# An antibody interface with RNA polymerase subunit Rpo5

The target is DNA-directed RNA polymerase subunit Rpo5, possibly one domain of it: MDENKKLNFNPHDHVLVPKHTKISEEEKQKILQQYNVSLKQLPKILRLDPALQNIEVQKGDLIKIERKSPTTNKAVVYRVVV

The starting antibody Fv has these heavy and light chains: VH: QVQLQESGPGLVKPSETLSLTCTVSGGSVISEDYYWGWIRQPPGKGLEWIGSINYGGSTYYNPSLKSRVTISVDTSKNQFSLKMNSMTAADTAVYYCARGKVPNDSVGSGIHEIYFDYWGQGTLVTVSS VL: QSALTQPPSVSGAPGQRVAISCTGSSANLGDFLFVHWYQQLPRTAPKLLIYGDDERPSGVPDRFSGSQSGTSASLVITGLQPEDEADYFCQSFDVDSQATVFGTGTKVTVL

This is the structural model for those sequences.
């Protein structure tokens, strides 16, 4: 009786919440090199942000945030967990 | 060049409310990408951030003070203000207003990581019977 | 730690090098958060000296430099001059409290 029930609402199921995914360490290093930036220069997201509640994260992880753009079809941003 | 000037009473009685105003010249309080902050310094001691307000009206407060602090903007006078309730002797300090910015390439961050590039000269507020 | 820890004072003769440490925790110093530094001359307001760990605003001489490693940051003054006699404060953001925090302050005395 100690195990909590799973949430019956997932923020990622809501049409207005962009898709958030954790990036592998290998892909993180490629992205930092591709954009020629350090982790400090990236936008940040708090570890306890509601959009991350179903993702196991730690400080320094890179989160890919995807939105559909009506004009460019490119709406990908990256944030570092703090 | 932007300049900031604090104004308000130098003496406040215990339990009463402090009200300070910062007048901004050489720039606008609604200029994008800026924050407007209040910082205090008890005599002979260090700096304590009280709170900030961004150009869009969002406020951020020191958790230890949040229950008694309000920061607001008056765009018609190009001013921002601090109201602090329930003053005590421990609140005696020099109060500074300051303009804040986010570090380079931190624009769009979900956190308010601010540094203060222009400061007013400060105003001493003494809390005394 | 709700404040950043600095030594209360450091001193040096003109022309010497002094360093001021600023020590925090993983919540407010580390690989993901910037440190800023302020100079406060006697009876004046603080003035921005270093931002973003190591950037100097226009008008700040290059004898002031900043660095950060782990949960510690350092401000170095080389070629110490009499006008450098002031209080120095570091500053960062604490993600746990979501607050701006300042260091305890260091008085630099020029002998």
């Amino acid at each position: 009786m100690d195990e909590n029930k799973k949430l019956n609402f997932n923020p990622h199921d809501h049409v207005l919440v962009p898709k958030h995914t954790k990036i592998s360490e290998e892909e993180k290093q490629k992205i930092l090199q591709q954009y020629n930036v350090s982790l400090k220069q990236l936008p940040k997201i708090l570890r306890l942000d509601p959009a991350l509640q179903n993702i196991e994260v730690q400080k320094g992880d890179l989160i890919k945030i995807e939105r559909k753009s009506p004009t460019t079809n490119k709406a990908v941003v990256y944030r570092v967990v703090v | 060049q932007v300049q900031l000037q604090e104004s308000g009473p130098g003496l406040v009685k215990p339990s009463e409310t402090l009200s300070l105003t910062c007048t901004v010249s050489g720039g606008s309080v609604i200029s994008e990408d800026y924050y407007w902050g209040w910082i205090r310094q008890p005599p002979g001691k260090g700096l304590e951030w009280i709170g900030s307000i961004n150009y869009g009206g969002s406020t951020y407060y020191n958790p230890s003070l949040k229950s008694r602090v309000t920061i607001s903007v008056d765009t018609s006078k190009n001013q921002f203000s601090l109201k602090m309730n329930s003053m005590t002797a421990a609140d005696t300090a020099v109060y500074y207003c300051a303009r804040g910015k986010v570090p380079n390439d931190s624009v769009g961050s979900g956190i308010h990581e601010i540094y203060f590039d222009y400061w007013g000269q400060g105003t001493l507020v003494t809390v005394s019977s | 730690q709700s404040a950043l820890t600095q030594p209360p004072s450091v001193s040096g003769a003109p022309g010497q090098r002094v360093a001021i440490s600023c020590t925090g925790s993983s919540a407010n110093l580390g690989d993901f958060l910037f440190v800023h530094w302020y100079q406060q001359l006697p009876r004046t307001a603080p003035k921005l000296l270093i931002y973003g760990d190591d950037e100097r605003p226009s008008g700040v001489p290059d004898r002031f430099s900043g660095s950060q490693s782990g949960t510690s940051a350092s401000l170095v003054i080389t070629g110490l001059q009499p006008e450098d006699e002031a209080d120095y404060f570091c500053q960062s953001f604490d993600v746990d409290s979501q607050a701006t925090v300042f260091g305890t302050g260091t008085k630099v005395t020029v002998l």

The site combines a helical stretch of the target (Leu39 to Gln41), strands (Lys44 to Leu46, Gly60, Arg79 to Val82) and loop residues (Leu42, Pro43, Asp49, Lys59). Antibody residues are labelled heavy or light and numbered sequentially along each chain. Every structure and binding outcome here is a prediction, unsupported by affinity measurements. The starting antibody, which has no reliably modelled position on the target, serves as the current lead.

## Heavy and light CDR3

Heavy p.Val107Glu scores above the starting antibody and becomes the current lead. A credible pose appears, with the backbone of heavy Glu107 hydrogen-bonded to target Arg79. An acid may suit this lysine- and arginine-rich site, but a backbone bond does not explain the side-chain preference.

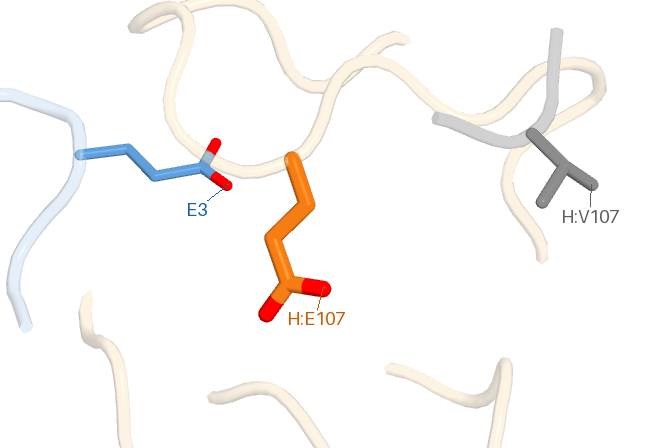
Heavy p.Val107Glu near target Glu3, with the old binder laid onto the new pose, the old side chain gray, the new one orange and target residues blue. Dashes in these pictures mark polar contacts in a single prediction; some don't hold up in repeat predictions, and the text doesn't count them.

For light p.Gln98Trp, the predicted effect is strongly negative. Light Gln98 rests against target Leu46, whereas the tryptophan design cannot be placed with confidence. The rigid indole may be too large for this spot, despite its hydrophobic neighbour.

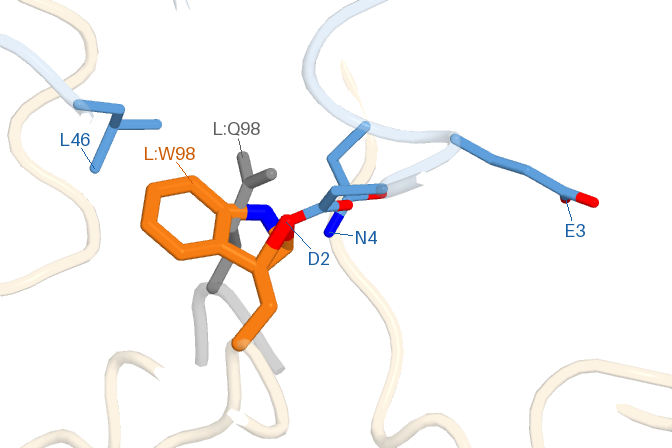
Light p.Gln98Trp with target Asp2, Glu3, Asn4 and Leu46.

Heavy p.Ile111Leu scores below the current lead. The isoleucine lies against target Lys44, Ile45 and Leu46, and with leucine the pose becomes uncertain. These side chains are isomers, which points to shape: leucine branches one carbon farther from the backbone.

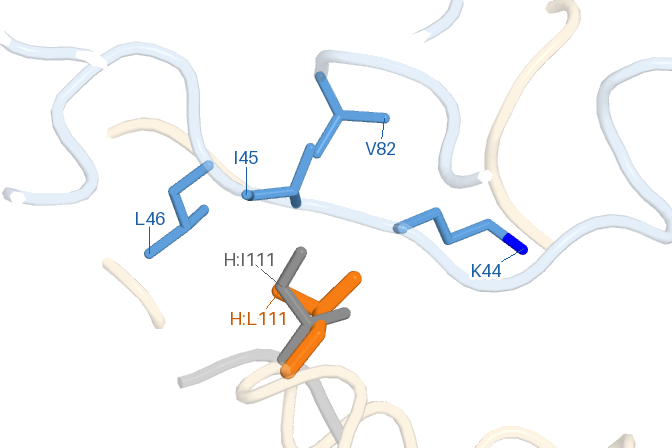
Heavy p.Ile111Leu with target Lys44, Ile45, Leu46 and Val82.

At the same position, heavy p.Ile111Val has a positive predicted effect and is carried forward. Valine still touches target Lys44 and Leu46 but gives up Ile45, so added contact is not the explanation. Together, the variants suggest a preference for a compact, beta-branched side chain, a shape that favors an extended backbone.

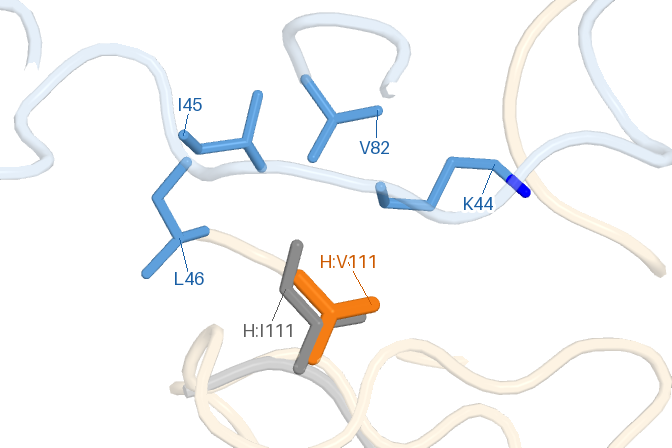
Heavy p.Ile111Val with target Lys44, Ile45, Leu46 and Val82.

## Light CDR1

The design with light p.Leu33Glu scores far below the current lead. The backbone of light Leu33 hydrogen-bonds to target Lys40; with glutamate, no dependable pose remains. A nearby lysine does not guarantee that an acid will fit, and this position may need a hydrophobic side chain.

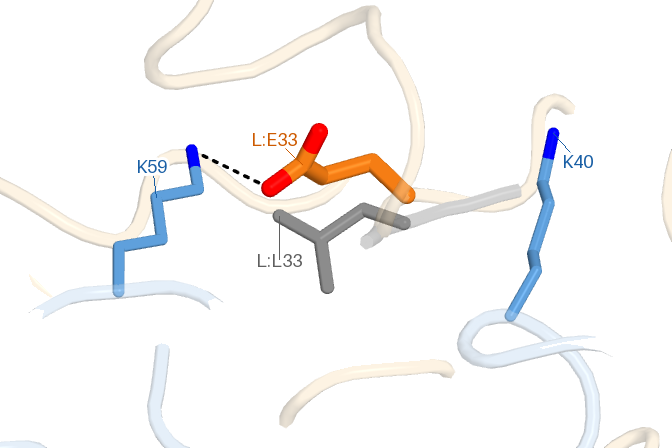
Light p.Leu33Glu with target Lys40 and Lys59.

Light p.Phe32Met scores about level with the current lead and is not kept. Like phenylalanine, methionine covers target Leu39, Lys59, Gly60 and Val82, and it also reaches Val80. A flexible hydrophobic chain can apparently stand in for the ring on this largely nonpolar patch.

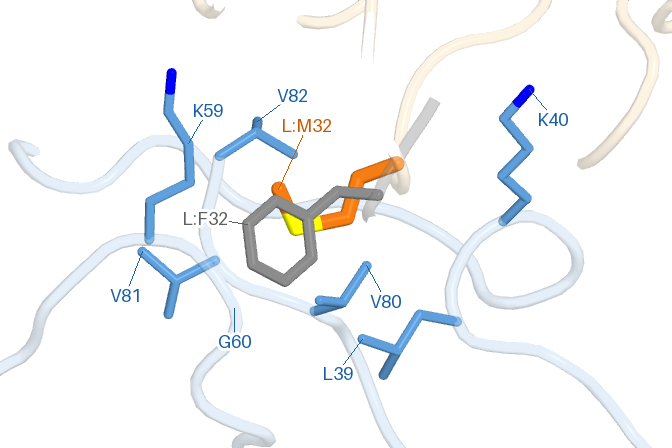
Light p.Phe32Met with target Leu39, Lys59, Gly60, Val80 and Val82.

With light p.Asp31Arg, the predicted effect is large and negative. The aspartate only grazes target Leu39 and Lys40, yet the arginine design has no trustworthy placement. Reversing the charge beside Lys40 plausibly introduces repulsion, which can matter even where direct contact is slight.

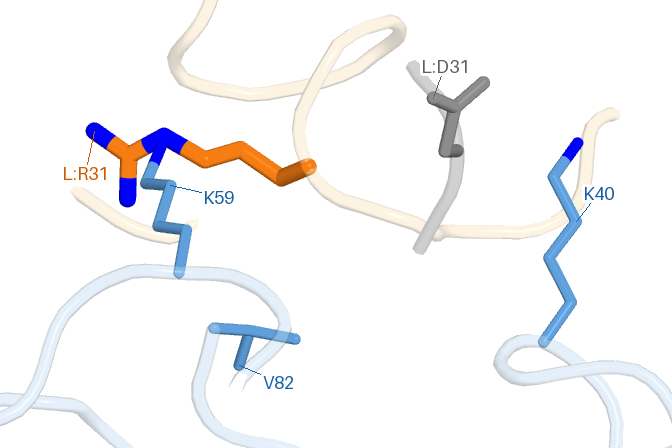
Light p.Asp31Arg, laid onto the earlier pose, with target Lys40, Lys59 and Val82.

## Heavy CDR3 beside target Pro43 and Arg79

Heavy p.Ser109Asn scores below the current lead. Asparagine preserves the serine's hydrogen bond to the target Lys44 backbone and adds contact with Arg79. However, the backbone of heavy Ser106 loses its own bond to Arg79, suggesting that the larger side chain disturbs the loop.

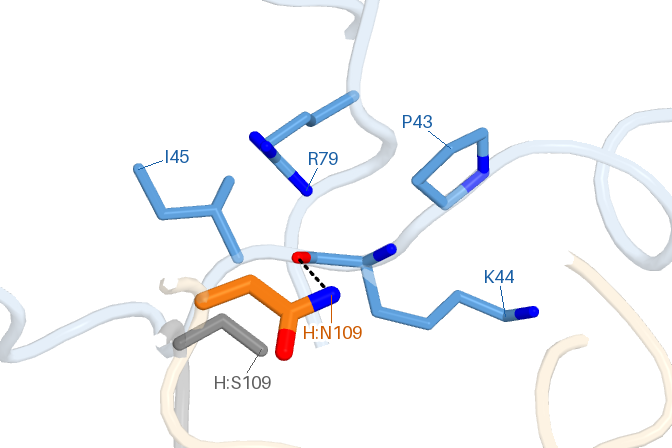
Heavy p.Ser109Asn with target Pro43, Lys44, Ile45 and Arg79.

The predicted effect of heavy p.Ser106Pro is negative. Serine bonds to the target Lys44 backbone and, through its own backbone, to Arg79. Proline, which lacks a hydroxyl and a backbone NH, merely leans on Pro43 and Arg79. Heavy Glu107 also loses its bond to Arg79, and heavy Ser109 its bond to Lys44, so the rigid ring probably reshapes the loop.

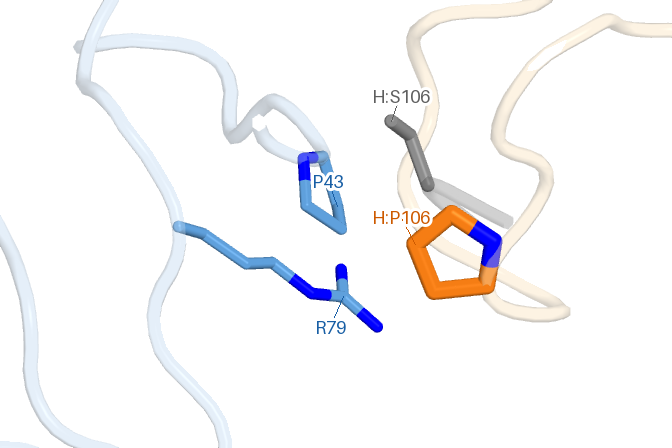
Heavy p.Ser106Pro with target Pro43 and Arg79, the old binder laid onto the new pose.

Next door, heavy p.Asp105Trp scores below the current lead. Aspartate brushes target Pro43 and Arg79, while tryptophan finds no lasting contact. The backbone bond from heavy Ser106 to Arg79 disappears too, so the added bulk brings no compensating interaction.

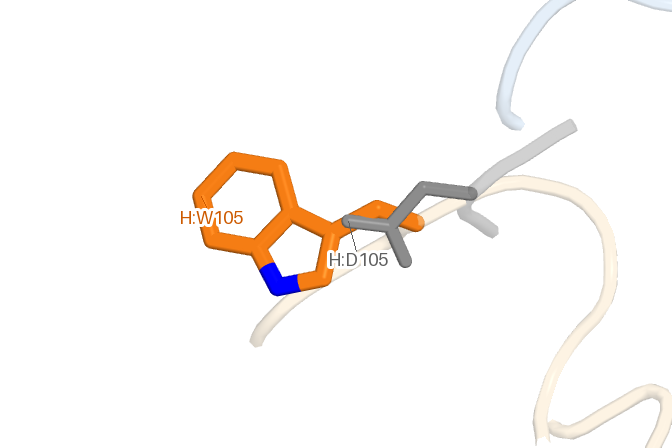
Heavy p.Asp105Trp, with no target residue close enough to draw.

For heavy p.Asp105Pro, the predicted effect is negative. Proline likewise makes no persistent contact, and the same heavy Ser106 bond is lost. When such different replacements behave alike, suspect what was removed: aspartate may support the loop's shape or complement the charge of target Arg79.

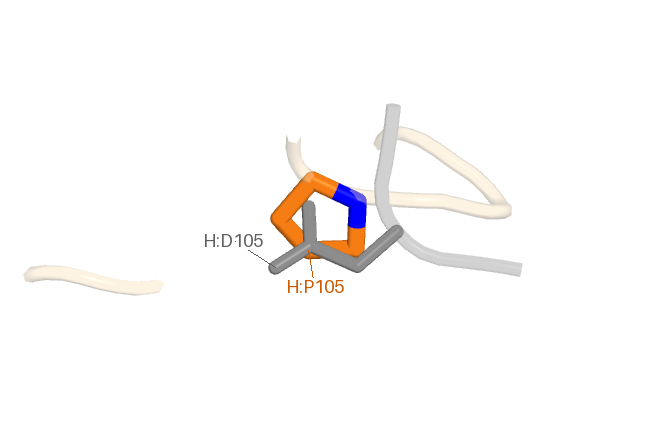
Heavy p.Asp105Pro, with no target residue close enough to draw.

## Light CDR2

Light p.Asp53Asn scores far below the current lead. Light Asp53 sits against target Lys40 and forms a salt bridge with it; the asparagine design has no convincing pose. Because the replacement preserves size while removing charge, the ion pair is the likely requirement.

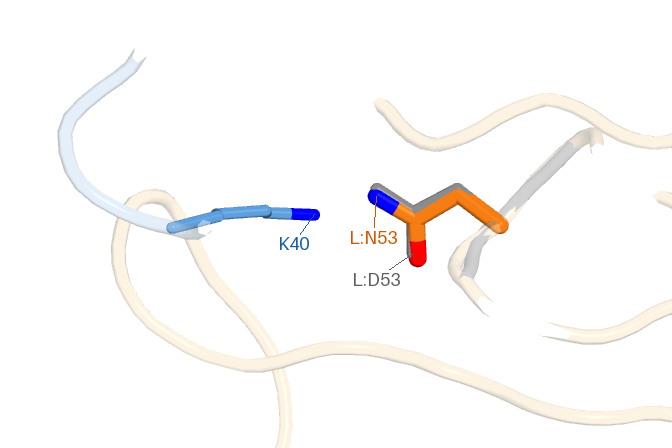
Light p.Asp53Asn, laid onto the earlier pose, with target Lys40.

## Heavy CDR3 along the target strand

Heavy p.Gly110Asp has a positive predicted effect and gives the new current lead. Glycine has only marginal contact with target Leu46. Aspartate pairs backbone to backbone with Lys44, lies against Ile45 and Leu46, and hydrogen-bonds to the Leu46 backbone, although it approaches the like charge of target Asp49.

The surrounding loop rearranges. Heavy Asp105 gains a backbone-to-backbone bond with target Gln41 and contact with Pro43, and the heavy Gly108 backbone bonds to Arg79. Meanwhile, heavy Ser106 loses its bonds to Lys44 and Arg79, and heavy Val111 leaves Leu46. The new backbone pairing seems to outweigh these losses and any repulsion.

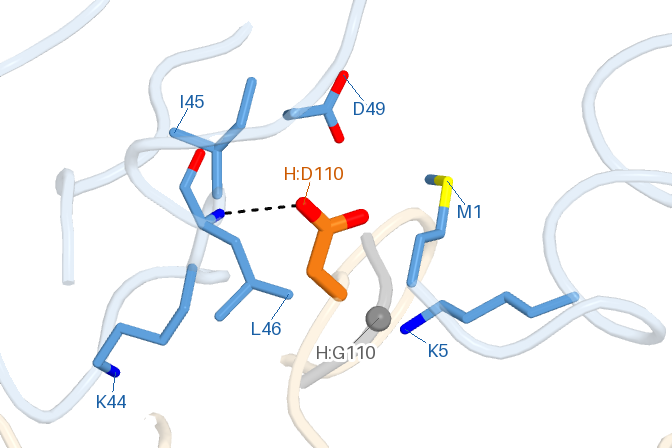
Heavy p.Gly110Asp with target Lys44, Ile45, Leu46 and Asp49, the old binder laid onto the new pose.

## Light CDR1 and heavy CDR3 around target Lys40 to Lys44

The predicted effect of light p.Phe32Tyr is roughly neutral, and phenylalanine stays. Tyrosine retains contact with target Lys59, Gly60 and Val82, drops Leu39 and gains a bond from its backbone to Lys44. The light Gly30 backbone also bonds to Lys40. These gains and losses may simply cancel.

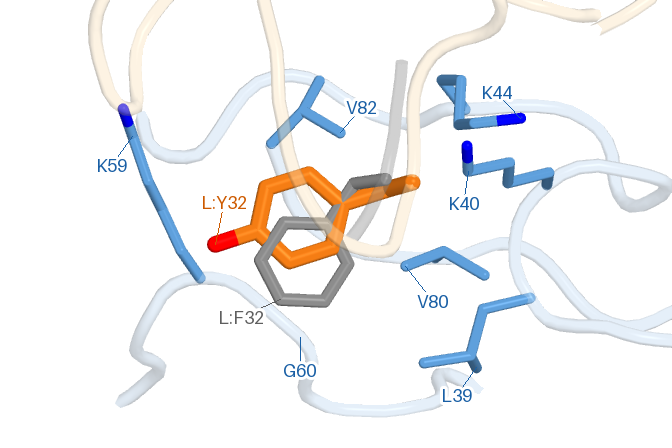
Light p.Phe32Tyr with target Leu39, Lys40, Lys44, Lys59, Gly60 and Val82.

Light p.Phe34Trp scores below the current lead. Phenylalanine rests on target Lys40; tryptophan keeps that contact, bonds to the Lys40 backbone and reaches Gln41. Yet heavy Asn104 loses its bond to that same backbone, and heavy Asp105 lets go of Gln41 and Pro43. The larger ring appears to gain its contacts at the heavy chain's expense.

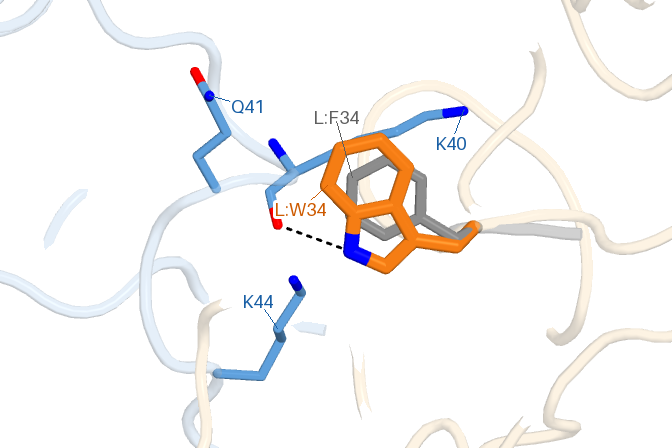
Light p.Phe34Trp with target Lys40, Gln41 and Lys44.

With heavy p.His112Gln, the design scores about the same as the current lead, so histidine is retained. Neither side chain touches the target consistently, which fits the lack of a predicted effect.

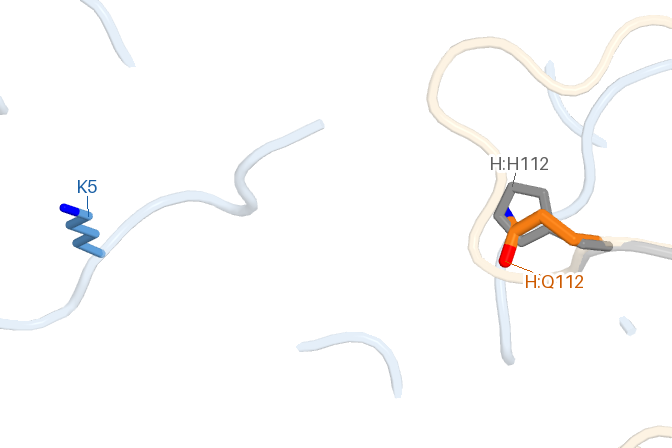
Heavy p.His112Gln with target Lys5.

Light p.Leu33Phe scores above the current lead and is adopted. Leucine's backbone bond to target Lys40 gives way to phenylalanine lying against Lys44 and Val82. Heavy Val111 also regains Leu46, and light Phe34 reaches Gln41. The ring probably covers the valine and the lysine's hydrocarbon stem, a role that suits glutamate poorly.

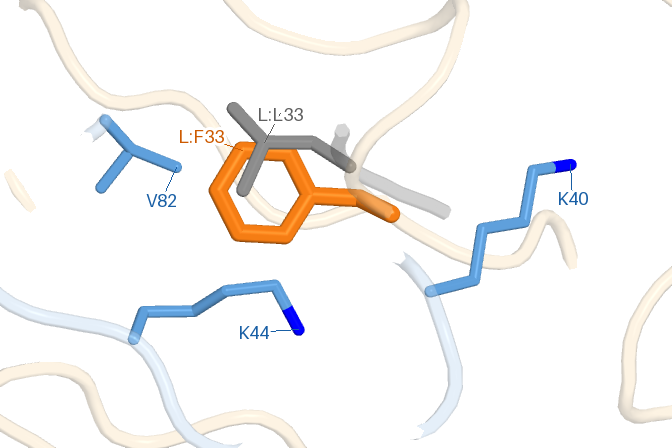
Light p.Leu33Phe with target Lys40, Lys44 and Val82.

## The assembled interface

The best design overall combines heavy p.Val107Glu/p.Gly110Asp/p.Ile111Val with light p.Leu33Phe. It scores far above the starting antibody, and its predicted interface carries moderate confidence.

Its sequences are: VH: QVQLQESGPGLVKPSETLSLTCTVSGGSVISEDYYWGWIRQPPGKGLEWIGSINYGGSTYYNPSLKSRVTISVDTSKNQFSLKMNSMTAADTAVYYCARGKVPNDSEGSDVHEIYFDYWGQGTLVTVSS VL: QSALTQPPSVSGAPGQRVAISCTGSSANLGDFFFVHWYQQLPRTAPKLLIYGDDERPSGVPDRFSGSQSGTSASLVITGLQPEDEADYFCQSFDVDSQATVFGTGTKVTVL

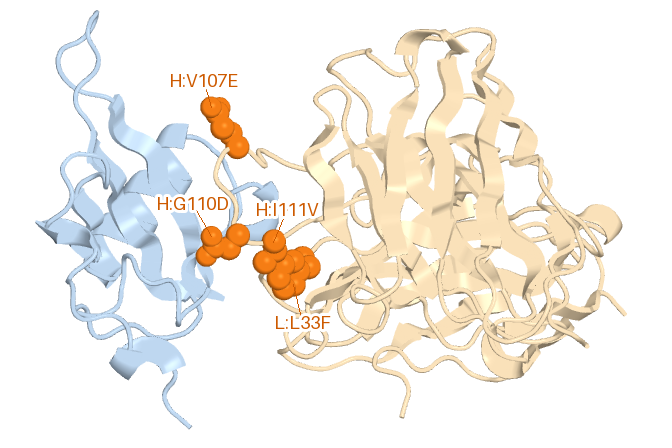
The final complex, with the target pale blue, the binder pale orange and side chains that differ from the start as orange spheres.

## What Rpo5 asks of a binder

The predictions favor a heavy CDR3 that follows the target backbone from Lys40 to Leu46, hydrogen-bonding through heavy Asn104, Asp105, Ser109 and Asp110, while the heavy Gly108 backbone holds Arg79. Small polar residues suit heavy 105, 106, 109 and 110, and compact valine suits 111. Glutamate is preferred to valine at heavy 107, though it has no clear final contact.

Acids are favored around the target's lysines. Light Asp53 pairs with Lys40, which also bonds to light framework Gln68, and light Asp31 is best preserved. Heavy Glu113 forms a salt bridge with Lys44, although its contribution is untested.

Light Phe32, Phe33 and Phe34 supply hydrophobic cover across target Leu39, Lys40, Gln41, Lys44 and Val82. Light 32 tolerates methionine or tyrosine, while light 33 prefers phenylalanine. Light Val95 and Gln98 meet target Val82 and Leu46, respectively.

The predictions argue against neutralizing light Asp53, placing arginine at light 31 or glutamate at light 33, and introducing proline at heavy 105 or 106. They also disfavor asparagine at heavy 109, leucine at heavy 111, and tryptophan at heavy 105, light 34 or light 98. Above all, they favor new contacts that leave heavy CDR3 hydrogen-bonded along the target backbone.